Designing a minibinder against ribosomal RNA small subunit methyltransferase G

The target is ribosomal RNA small subunit methyltransferase G from Rhizobium meliloti.

Target sequence: MQASLTQALNGLRVSRETVQKLEHFASLFQKWARSINLVAPSTLEDLWRRHILDSLQLYQLSPGPKTWVDLGSGGGFPGVITAICLSEAEGGWVHLVESNNKKAAFLRVALRETGARGSVHPIRIEAAPAEIPSCDAISARALADLSQLLDYCAPWMLAEGSGTVAFFHKGRDYQQEVDKAVSRFQFDLIKHASVVEPDSVVLEIANLSRRTK

Starting binder sequence: MEEFEREFRELREFHFDIGEDTARRMMRDGKSSRDIRLSVEDIFYVFFLSLEDLIEKHERERR

Here is the predicted structure of the unmutated complex.
Amino acid sequence: MQASLTQALNGLRVSRETVQKLEHFASLFQKWARSINLVAPSTLEDLWRRHILDSLQLYQLSPGPKTWVDLGSGGGFPGVITAICLSEAEGGWVHLVESNNKKAAFLRVALRETGARGSVHPIRIEAAPAEIPSCDAISARALADLSQLLDYCAPWMLAEGSGTVAFFHKGRDYQQEVDKAVSRFQFDLIKHASVVEPDSVVLEIANLSRRTK
Amino acid sequence: MEEFEREFRELREFHFDIGEDTARRMMRDGKSSRDIRLSVEDIFYVFFLSLEDLIEKHERERR
Repeated sequence: MQASLTQALNGLRVSRETVQKLEHFASLFQKWARSINLVAPSTLEDLWRRHILDSLQLYQLSPGPKTWVDLGSGGGFPGVITAICLSEAEGGWVHLVESNNKKAAFLRVALRETGARGSVHPIRIEAAPAEIPSCDAISARALADLSQLLDYCAPWMLAEGSGTVAFFHKGRDYQQEVDKAVSRFQFDLIKHASVVEPDSVVLEIANLSRRTK
Repeated sequence: MEEFEREFRELREFHFDIGEDTARRMMRDGKSSRDIRLSVEDIFYVFFLSLEDLIEKHERERR
């Protein structure tokens, strides 16, 4: 691992034990990418920069022993990274929702090999609330536009007394998605600039309600 | 059929190599026998799903 990458990881308060688990996960991801039809980064540095660092940034916005739901977990970003980070907390858990059976199997292997705190739900997102009735935080990456993501999160975020907070990785066009979503929803929004991609953000959304007529 | 046999052999070798490597690594790390079995089962499950894909590919190409 390059010195500049190690320096970035230290700035994100990532322990050596956690770095070792992340390195192990990265190795698994590279081996499995062909078998589970993932588009692997062209180099190991791109995997760390574009996927792992971005996921670590998301966890650092809401660290500590929380229950997460990760929607459309795919190759494990951010859900597996969050689960690895929770290994250092006094608790917490990540429910990884992924309906593709090959990807779900990979995620199970990754969680077992890293000792990460999470479980895999090989189901469609729409079915997830029946299996996972509550959570503290929700994450998603490269899944849907914001309006659709908020529809997926509604069962958790619209519940009376809910303190559930959602964190979404979004690209350069996020403002257009926000503008569209406010026609249907009201919410508190914090925009966190990506440390990896200049025009990318993590959207932190809380206090969700449907907009009244 | 010779193409199918080559592809099948490559698929098998890849997943069985990963399965053996995974089991050895988990044993060294002191993981439970149950967790090791479940991980190898998941690796072989992916092999079987990939085999189904391979068979379907060759059915399409023969038409």

All structures and binding outcomes described here are computed predictions, not measurements.

The first round changes the binder's phenylalanine 14 to glutamine and aspartate 42 to tyrosine. The variant scores far below the starting design. Phe14 had rested against target Ser35, while Asp42 formed salt bridges with target Arg108 and Arg112. The altered binder cannot be placed on the target with confidence. A bulky ring may fit poorly beside the arginines, but either mutation could be responsible, and neither is kept.

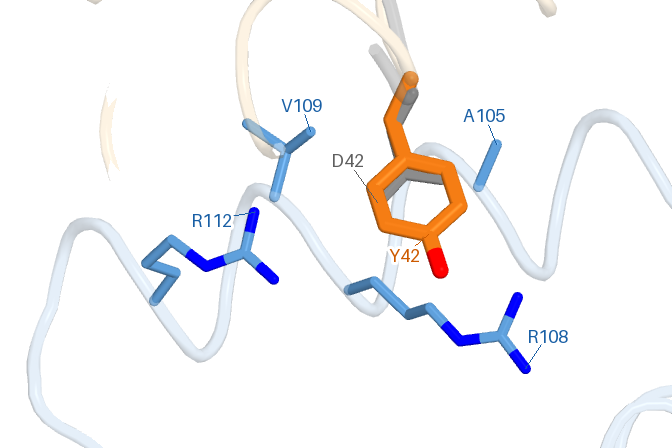
Aspartate 42 to tyrosine near target Ala105, Arg108, Val109 and Arg112, with the old side chain gray, the new one orange and target residues blue. Each close-up shows one of several predicted models, with close polar atoms joined by dashes; some don't hold up in repeat predictions, and the text doesn't count them.

Round 2 changes histidine 15 to serine and leucine 49 to glutamine. Together they are expected to hurt, and both are dropped. Ser15 loses the histidine's hydrogen bond to target Ser35. Leu49 lay against target Asn101 and Lys102, whereas Gln49 keeps only the lysine contact, and binder Ser50 loses its hydrogen bond to that lysine. Either site could account for the decline.

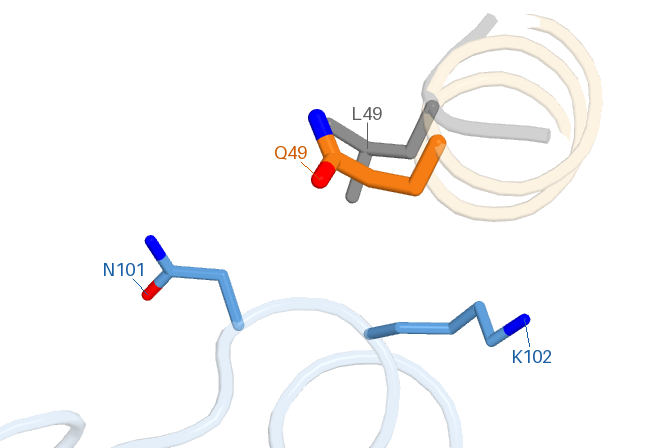
Leucine 49 to glutamine, beside target Asn101 and Lys102.

In round 3, isoleucine 18 to alanine scores about level with the starting design, which is retained. Ile18 leaned on target Trp32, but the small alanine only grazes target Lys31. New contacts elsewhere, including a salt bridge from binder Asp21 to that lysine, may offset the lost hydrophobic packing.

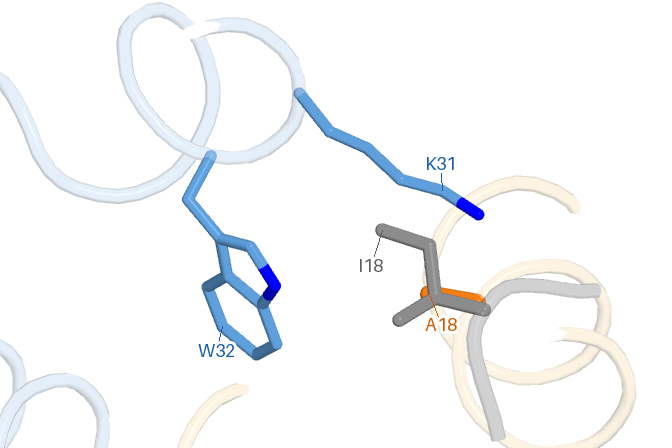
Isoleucine 18 to alanine, with target Lys31 and Trp32.

Round 4 changes tyrosine 45 to glutamine, which scores below the starting design and is discarded. The tyrosine both touched and hydrogen bonded to target Asn101. Glutamine instead meets target Ala105 and bonds to target Arg108, while binder Ile43 loses contact with target Trp32. The new hydrogen bond apparently cannot replace the broad surface of an aromatic ring.

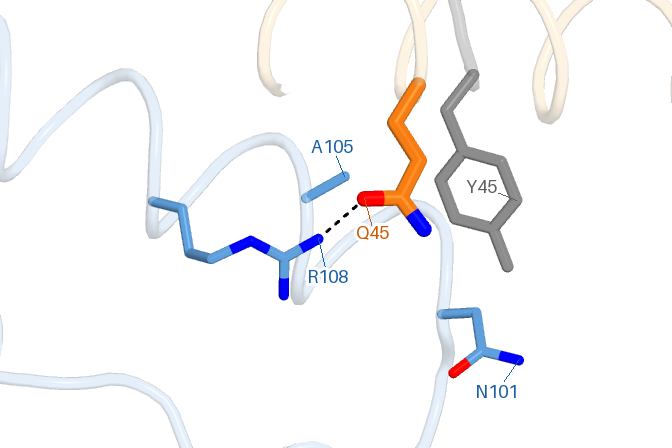
Tyrosine 45 to glutamine, with target Asn101, Ala105 and Arg108.

Round 5 combines isoleucine 18 to methionine with glutamate 20 to methionine. The pair scores above the starting design and gives the best design so far. Met18 keeps the contact with target Trp32, and position 20 has no lasting target contact before or after. Elsewhere, binder Ser39 now meets target Val109, and binder Asp35 meets target Arg112. A flexible, unbranched side chain at 18 may let the helices settle better, although its effect cannot be separated from that of Met20.

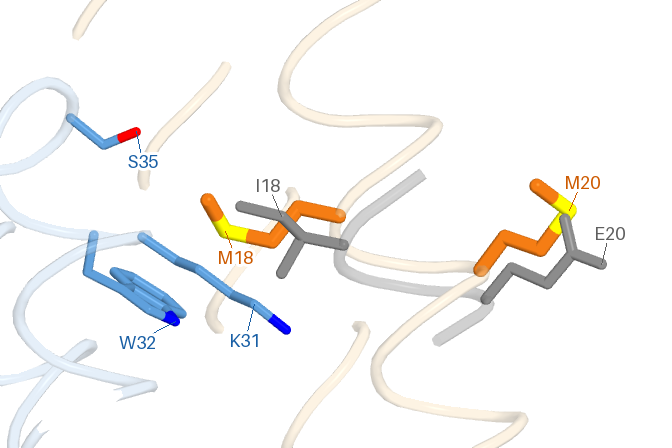
Isoleucine 18 and glutamate 20 each to methionine, with target Lys31, Trp32 and Ser35.

Round 6 changes aspartate 35 to glutamate and tyrosine 45 to aspartate. These mutations are expected to hurt greatly and are not kept. The binder's position 35 now only brushes target Arg112, and Asp45 loses the tyrosine's hold on target Asn101 without finding another partner. This agrees with round 4 in suggesting that the ring matters, though Glu35 may share the blame.

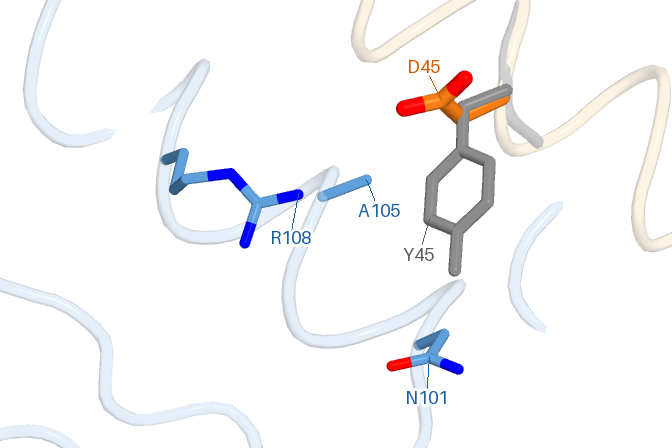
Tyrosine 45 to aspartate, near target Asn101, Ala105 and Arg108.

In round 7, arginine 25 to aspartate scores slightly below the best design so far and is set aside. Arg25 formed a salt bridge with target Glu113 but also lay near the positive charge of target Lys31. Aspartate gives up the bridge and makes only glancing contact with the lysine. Removing a repulsion along with an attraction may explain why the cost is small.

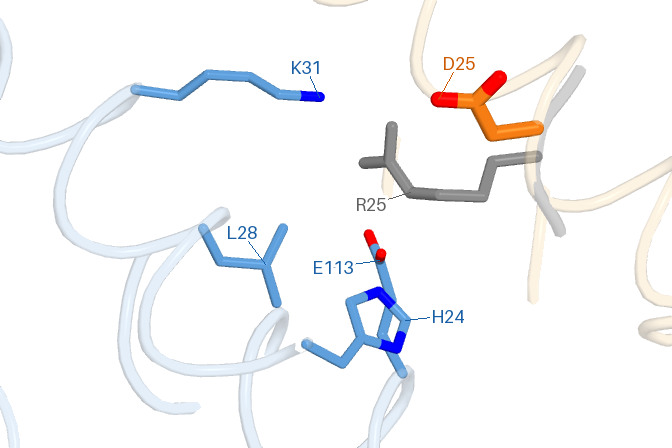
Arginine 25 to aspartate, with target His24, Leu28, Lys31 and Glu113.

Round 8 changes phenylalanine 14 to leucine. This is expected to help slightly, and it is carried forward with the two methionines. In this background Phe14 only skimmed target Lys31, Arg34 and Ser35, while the smaller leucine sits against Ser35. Binder Met18 also reaches that serine, and binder Thr22 gains a hydrogen bond to target Glu113, suggesting a somewhat closer fit of the binder's first helix.

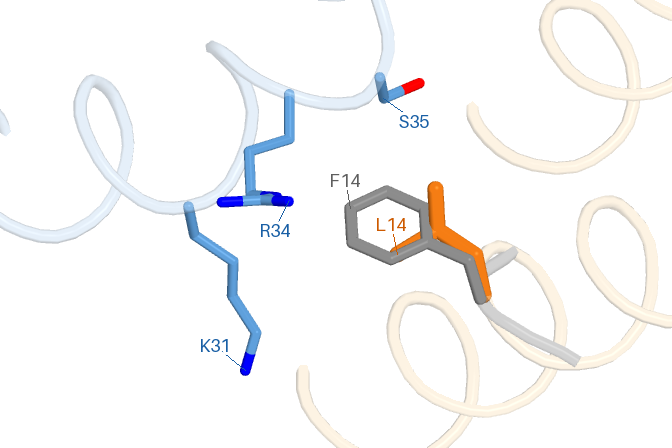
Phenylalanine 14 to leucine, beside target Lys31, Arg34 and Ser35.

Round 9, histidine 15 to phenylalanine, is expected to make little difference, so histidine stays. The hydrogen bond to target Ser35 gives way to packing against the same residue. That bond seems dispensable when another ring fills the space.

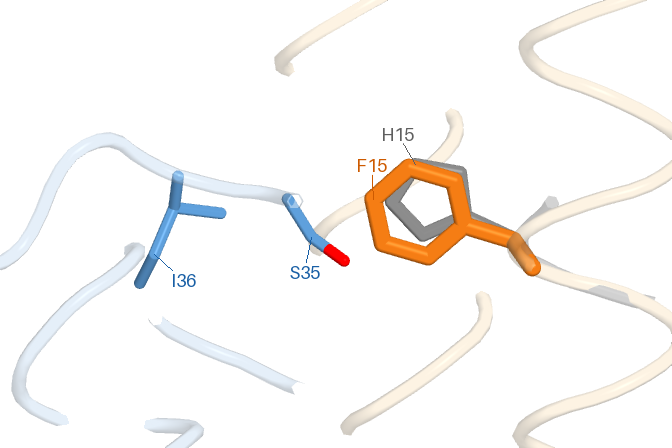
Histidine 15 to phenylalanine, with target Ser35 and Ile36.

In round 10, glutamate 59 to isoleucine scores about the same as the best design so far and is not adopted. Position 59 lies near the end of the binder's second helix, where neither side chain engages the target, which is consistent with the neutral result.

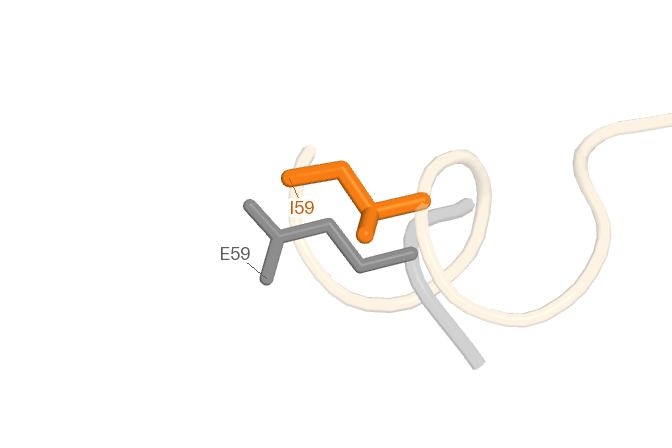
Glutamate 59 to isoleucine, with no target residue close enough to draw.

Round 11 changes methionine 26 to arginine and aspartate 35 to glutamine. The variant scores below the best design so far and is dropped. Arg26 touches target Glu113 as methionine did, but forms no salt bridge despite the opposite charges. Gln35 makes fuller contact with target Arg112, while binder Thr22 loses its bond to target Glu113 and binder Ser39 leaves target Val109. These indirect losses may outweigh the local gain.

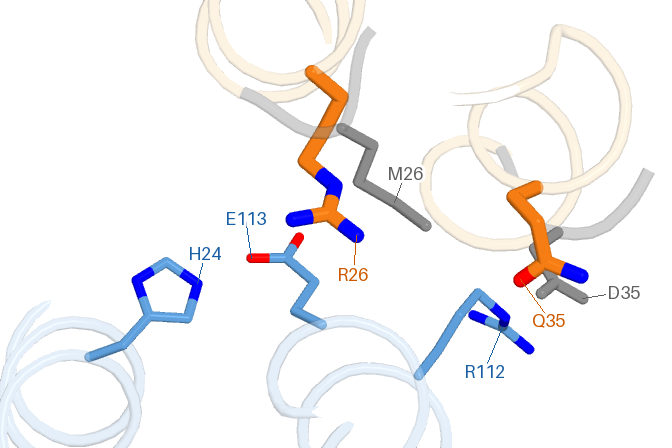
Methionine 26 to arginine and aspartate 35 to glutamine, with target His24, Arg112 and Glu113.

Round 12 pairs threonine 22 to lysine with arginine 25 to glutamine. The combination is expected to hurt severely and is rejected. Lys22 replaces a hydrogen bond to target Glu113 with a salt bridge, but Gln25 disengages from the target, and binder Met26 also loses that glutamate. Moving the positive charge one helical turn seems not to preserve the surrounding fit, though neither mutation is tested alone.

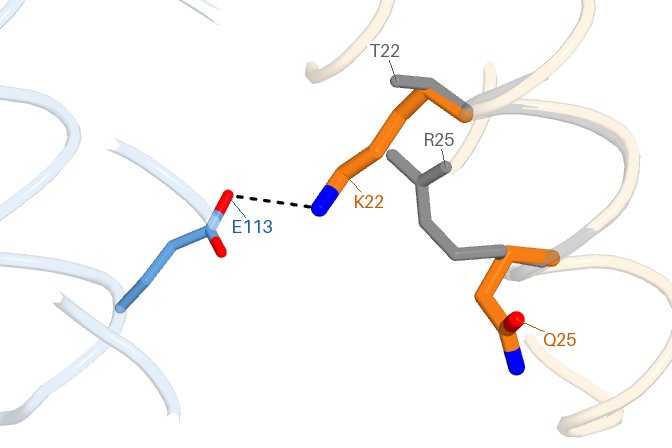
Threonine 22 to lysine and arginine 25 to glutamine near target Glu113, with the old binder laid onto the new pose.

Round 13 changes methionine 26 to tyrosine and isoleucine 43 to tyrosine. The result scores far below the best design so far, and neither is kept. Tyr26 only grazes target Arg112 and Glu113. Tyr43 keeps the isoleucine's contact with target Trp32 and adds target Val109, but binder Met18 comes away from target Trp32 and Ser35. One or both of the larger side chains may be crowding the interface.

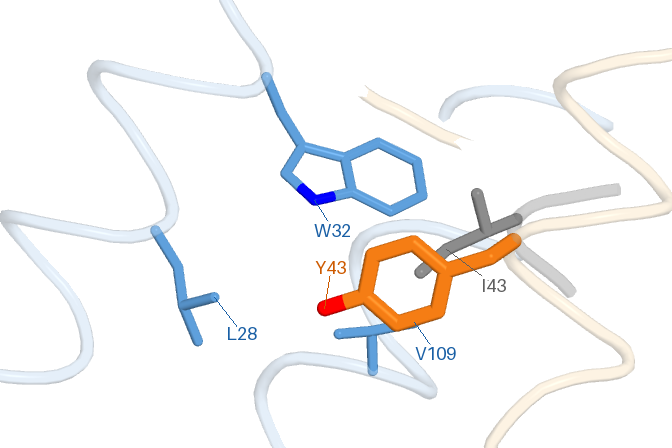
Isoleucine 43 to tyrosine, with target Leu28, Trp32 and Val109.

In round 14, phenylalanine 48 to leucine and glutamate 59 to arginine are together expected to hurt, and both are discarded. Neither position holds the target before or after, so their own contacts do not explain the result. Hydrogen bonds from binder Thr22 to target Glu113 and from binder Ser39 to target Arg112 disappear, which may reflect an indirect shift in the helices.

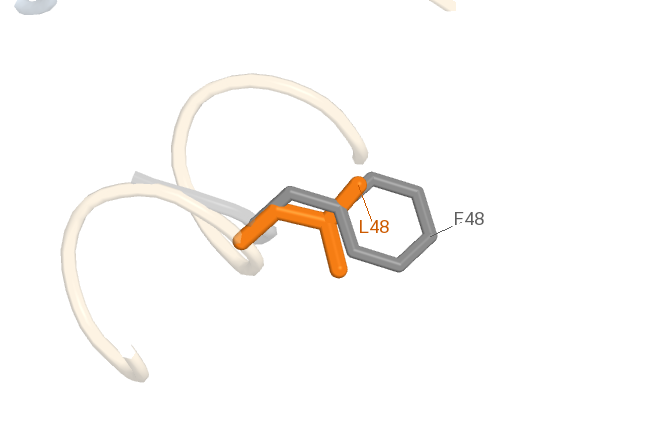
Phenylalanine 48 to leucine, with no target residue near enough to show.

Round 15 changes methionine 18 to leucine and aspartate 29 to glutamine. The variant scores roughly level with the best design so far and is not taken forward. Leu18 lies against target Lys31 instead of Trp32 and Ser35. Position 29 trades a faint contact with target His24 for a hydrogen bond to the backbone of target Glu113. The gains and losses may cancel, or both may be minor.

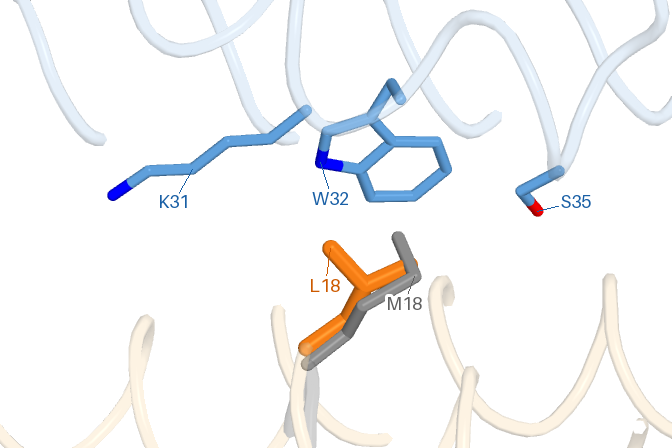
Methionine 18 to leucine, with target Lys31, Trp32 and Ser35.

Round 16 changes aspartate 21 to tryptophan and aspartate 42 to glutamine. The pair is expected to help, and both join the best design so far. Trp21 gives up a salt bridge to target Lys31 and lays its broad side chain against that lysine and target Leu28, while binder Asp17 takes over the bridge. Gln42 exchanges salt bridges with target Arg108 and Arg112 for a hydrogen bond to Arg108, staying against target Ala105 and Val109. Both sites are partly nonpolar, which may favor uncharged side chains.

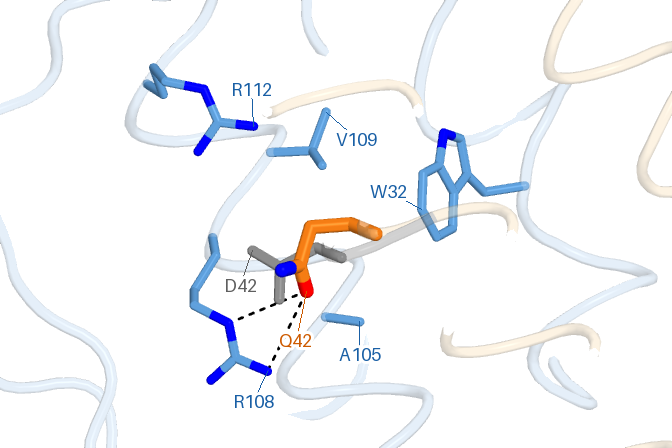
Aspartate 42 to glutamine, with target Trp32, Ala105, Arg108, Val109 and Arg112.

Round 17 changes glutamine 42 back to aspartate. It scores below the best design so far, so glutamine stays. The salt bridges to target Arg108 and Arg112 return, but those from binder Asp17 to target Lys31 and from binder Arg25 to target Glu113 are lost. This single mutation shows that Gln42 contributes in its own right when Trp21 is present. A neutral amide may be easier to bury beside target Ala105 and Val109 than a charged carboxylate.

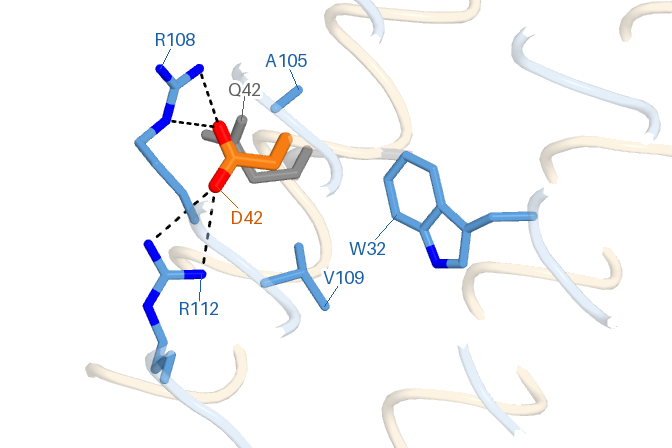
Glutamine 42 to aspartate, with target Trp32, Ala105, Arg108, Val109 and Arg112.

In round 18, arginine 25 to tyrosine scores far below the best design so far and is rejected. Tyrosine preserves the packing and hydrogen bond with target His24 but loses the salt bridge to target Glu113. Binder Trp21 also leaves target Leu28, and binder Asp17 and Met18 lose target Lys31. Since aspartate here cost little in an earlier background, the large drop may owe as much to the ring disturbing its neighbors as to the missing charge.

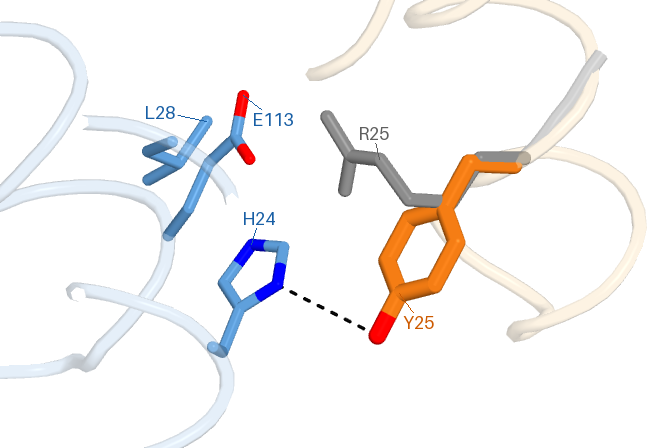
Arginine 25 to tyrosine, with target His24, Leu28 and Glu113.

The best design overall comes from round 16. It scores far above the starting design and has a confidently predicted interface. It carries phenylalanine 14 to leucine, isoleucine 18 to methionine, glutamate 20 to methionine, aspartate 21 to tryptophan and aspartate 42 to glutamine.

Final binder sequence: MEEFEREFRELRELHFDMGMWTARRMMRDGKSSRDIRLSVEQIFYVFFLSLEDLIEKHERERR

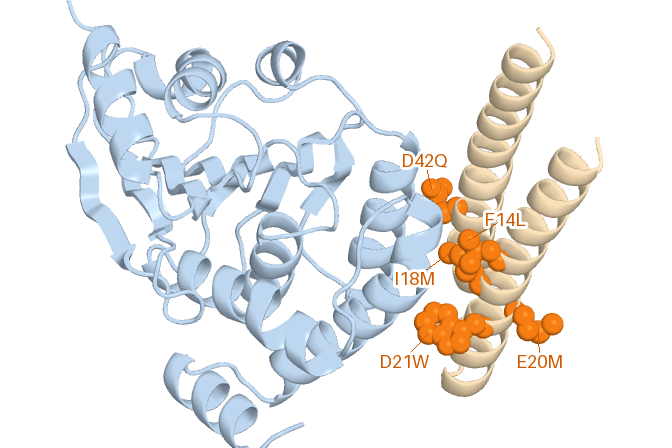
The final complex, with the target pale blue, the binder pale orange and the side chains that differ from the start as orange spheres.

On the binder's first helix, the predictions favor nonpolar side chains facing the target stretch from Leu28 to Ser35: leucine at 14, methionine at 18 and tryptophan at 21. The latter two arrived with partner mutations, so their individual worth is uncertain, and position 18 appears fairly tolerant. Position 15 accepts histidine or phenylalanine. Complementary charges border this patch, with binder Asp17 meeting target Lys31 and binder Arg25 meeting target Glu113.

On the second helix, the predictions favor a neutral amide at 42 beside target Arg108, isoleucine at 43 against target Trp32, and tyrosine at 45 and leucine at 49 around target Asn101. Binder Ser39, Ser50 and Asp53 supply polar contacts in the model but were never varied. The clearest things to avoid are tyrosine at 25, aspartate at 42 and smaller polar replacements for Tyr45. Paired mutations also caution against tyrosine at 26, 42 or 43. Throughout, the predictions favor preserving the fit of both helices over adding a salt bridge at the expense of neighboring contacts.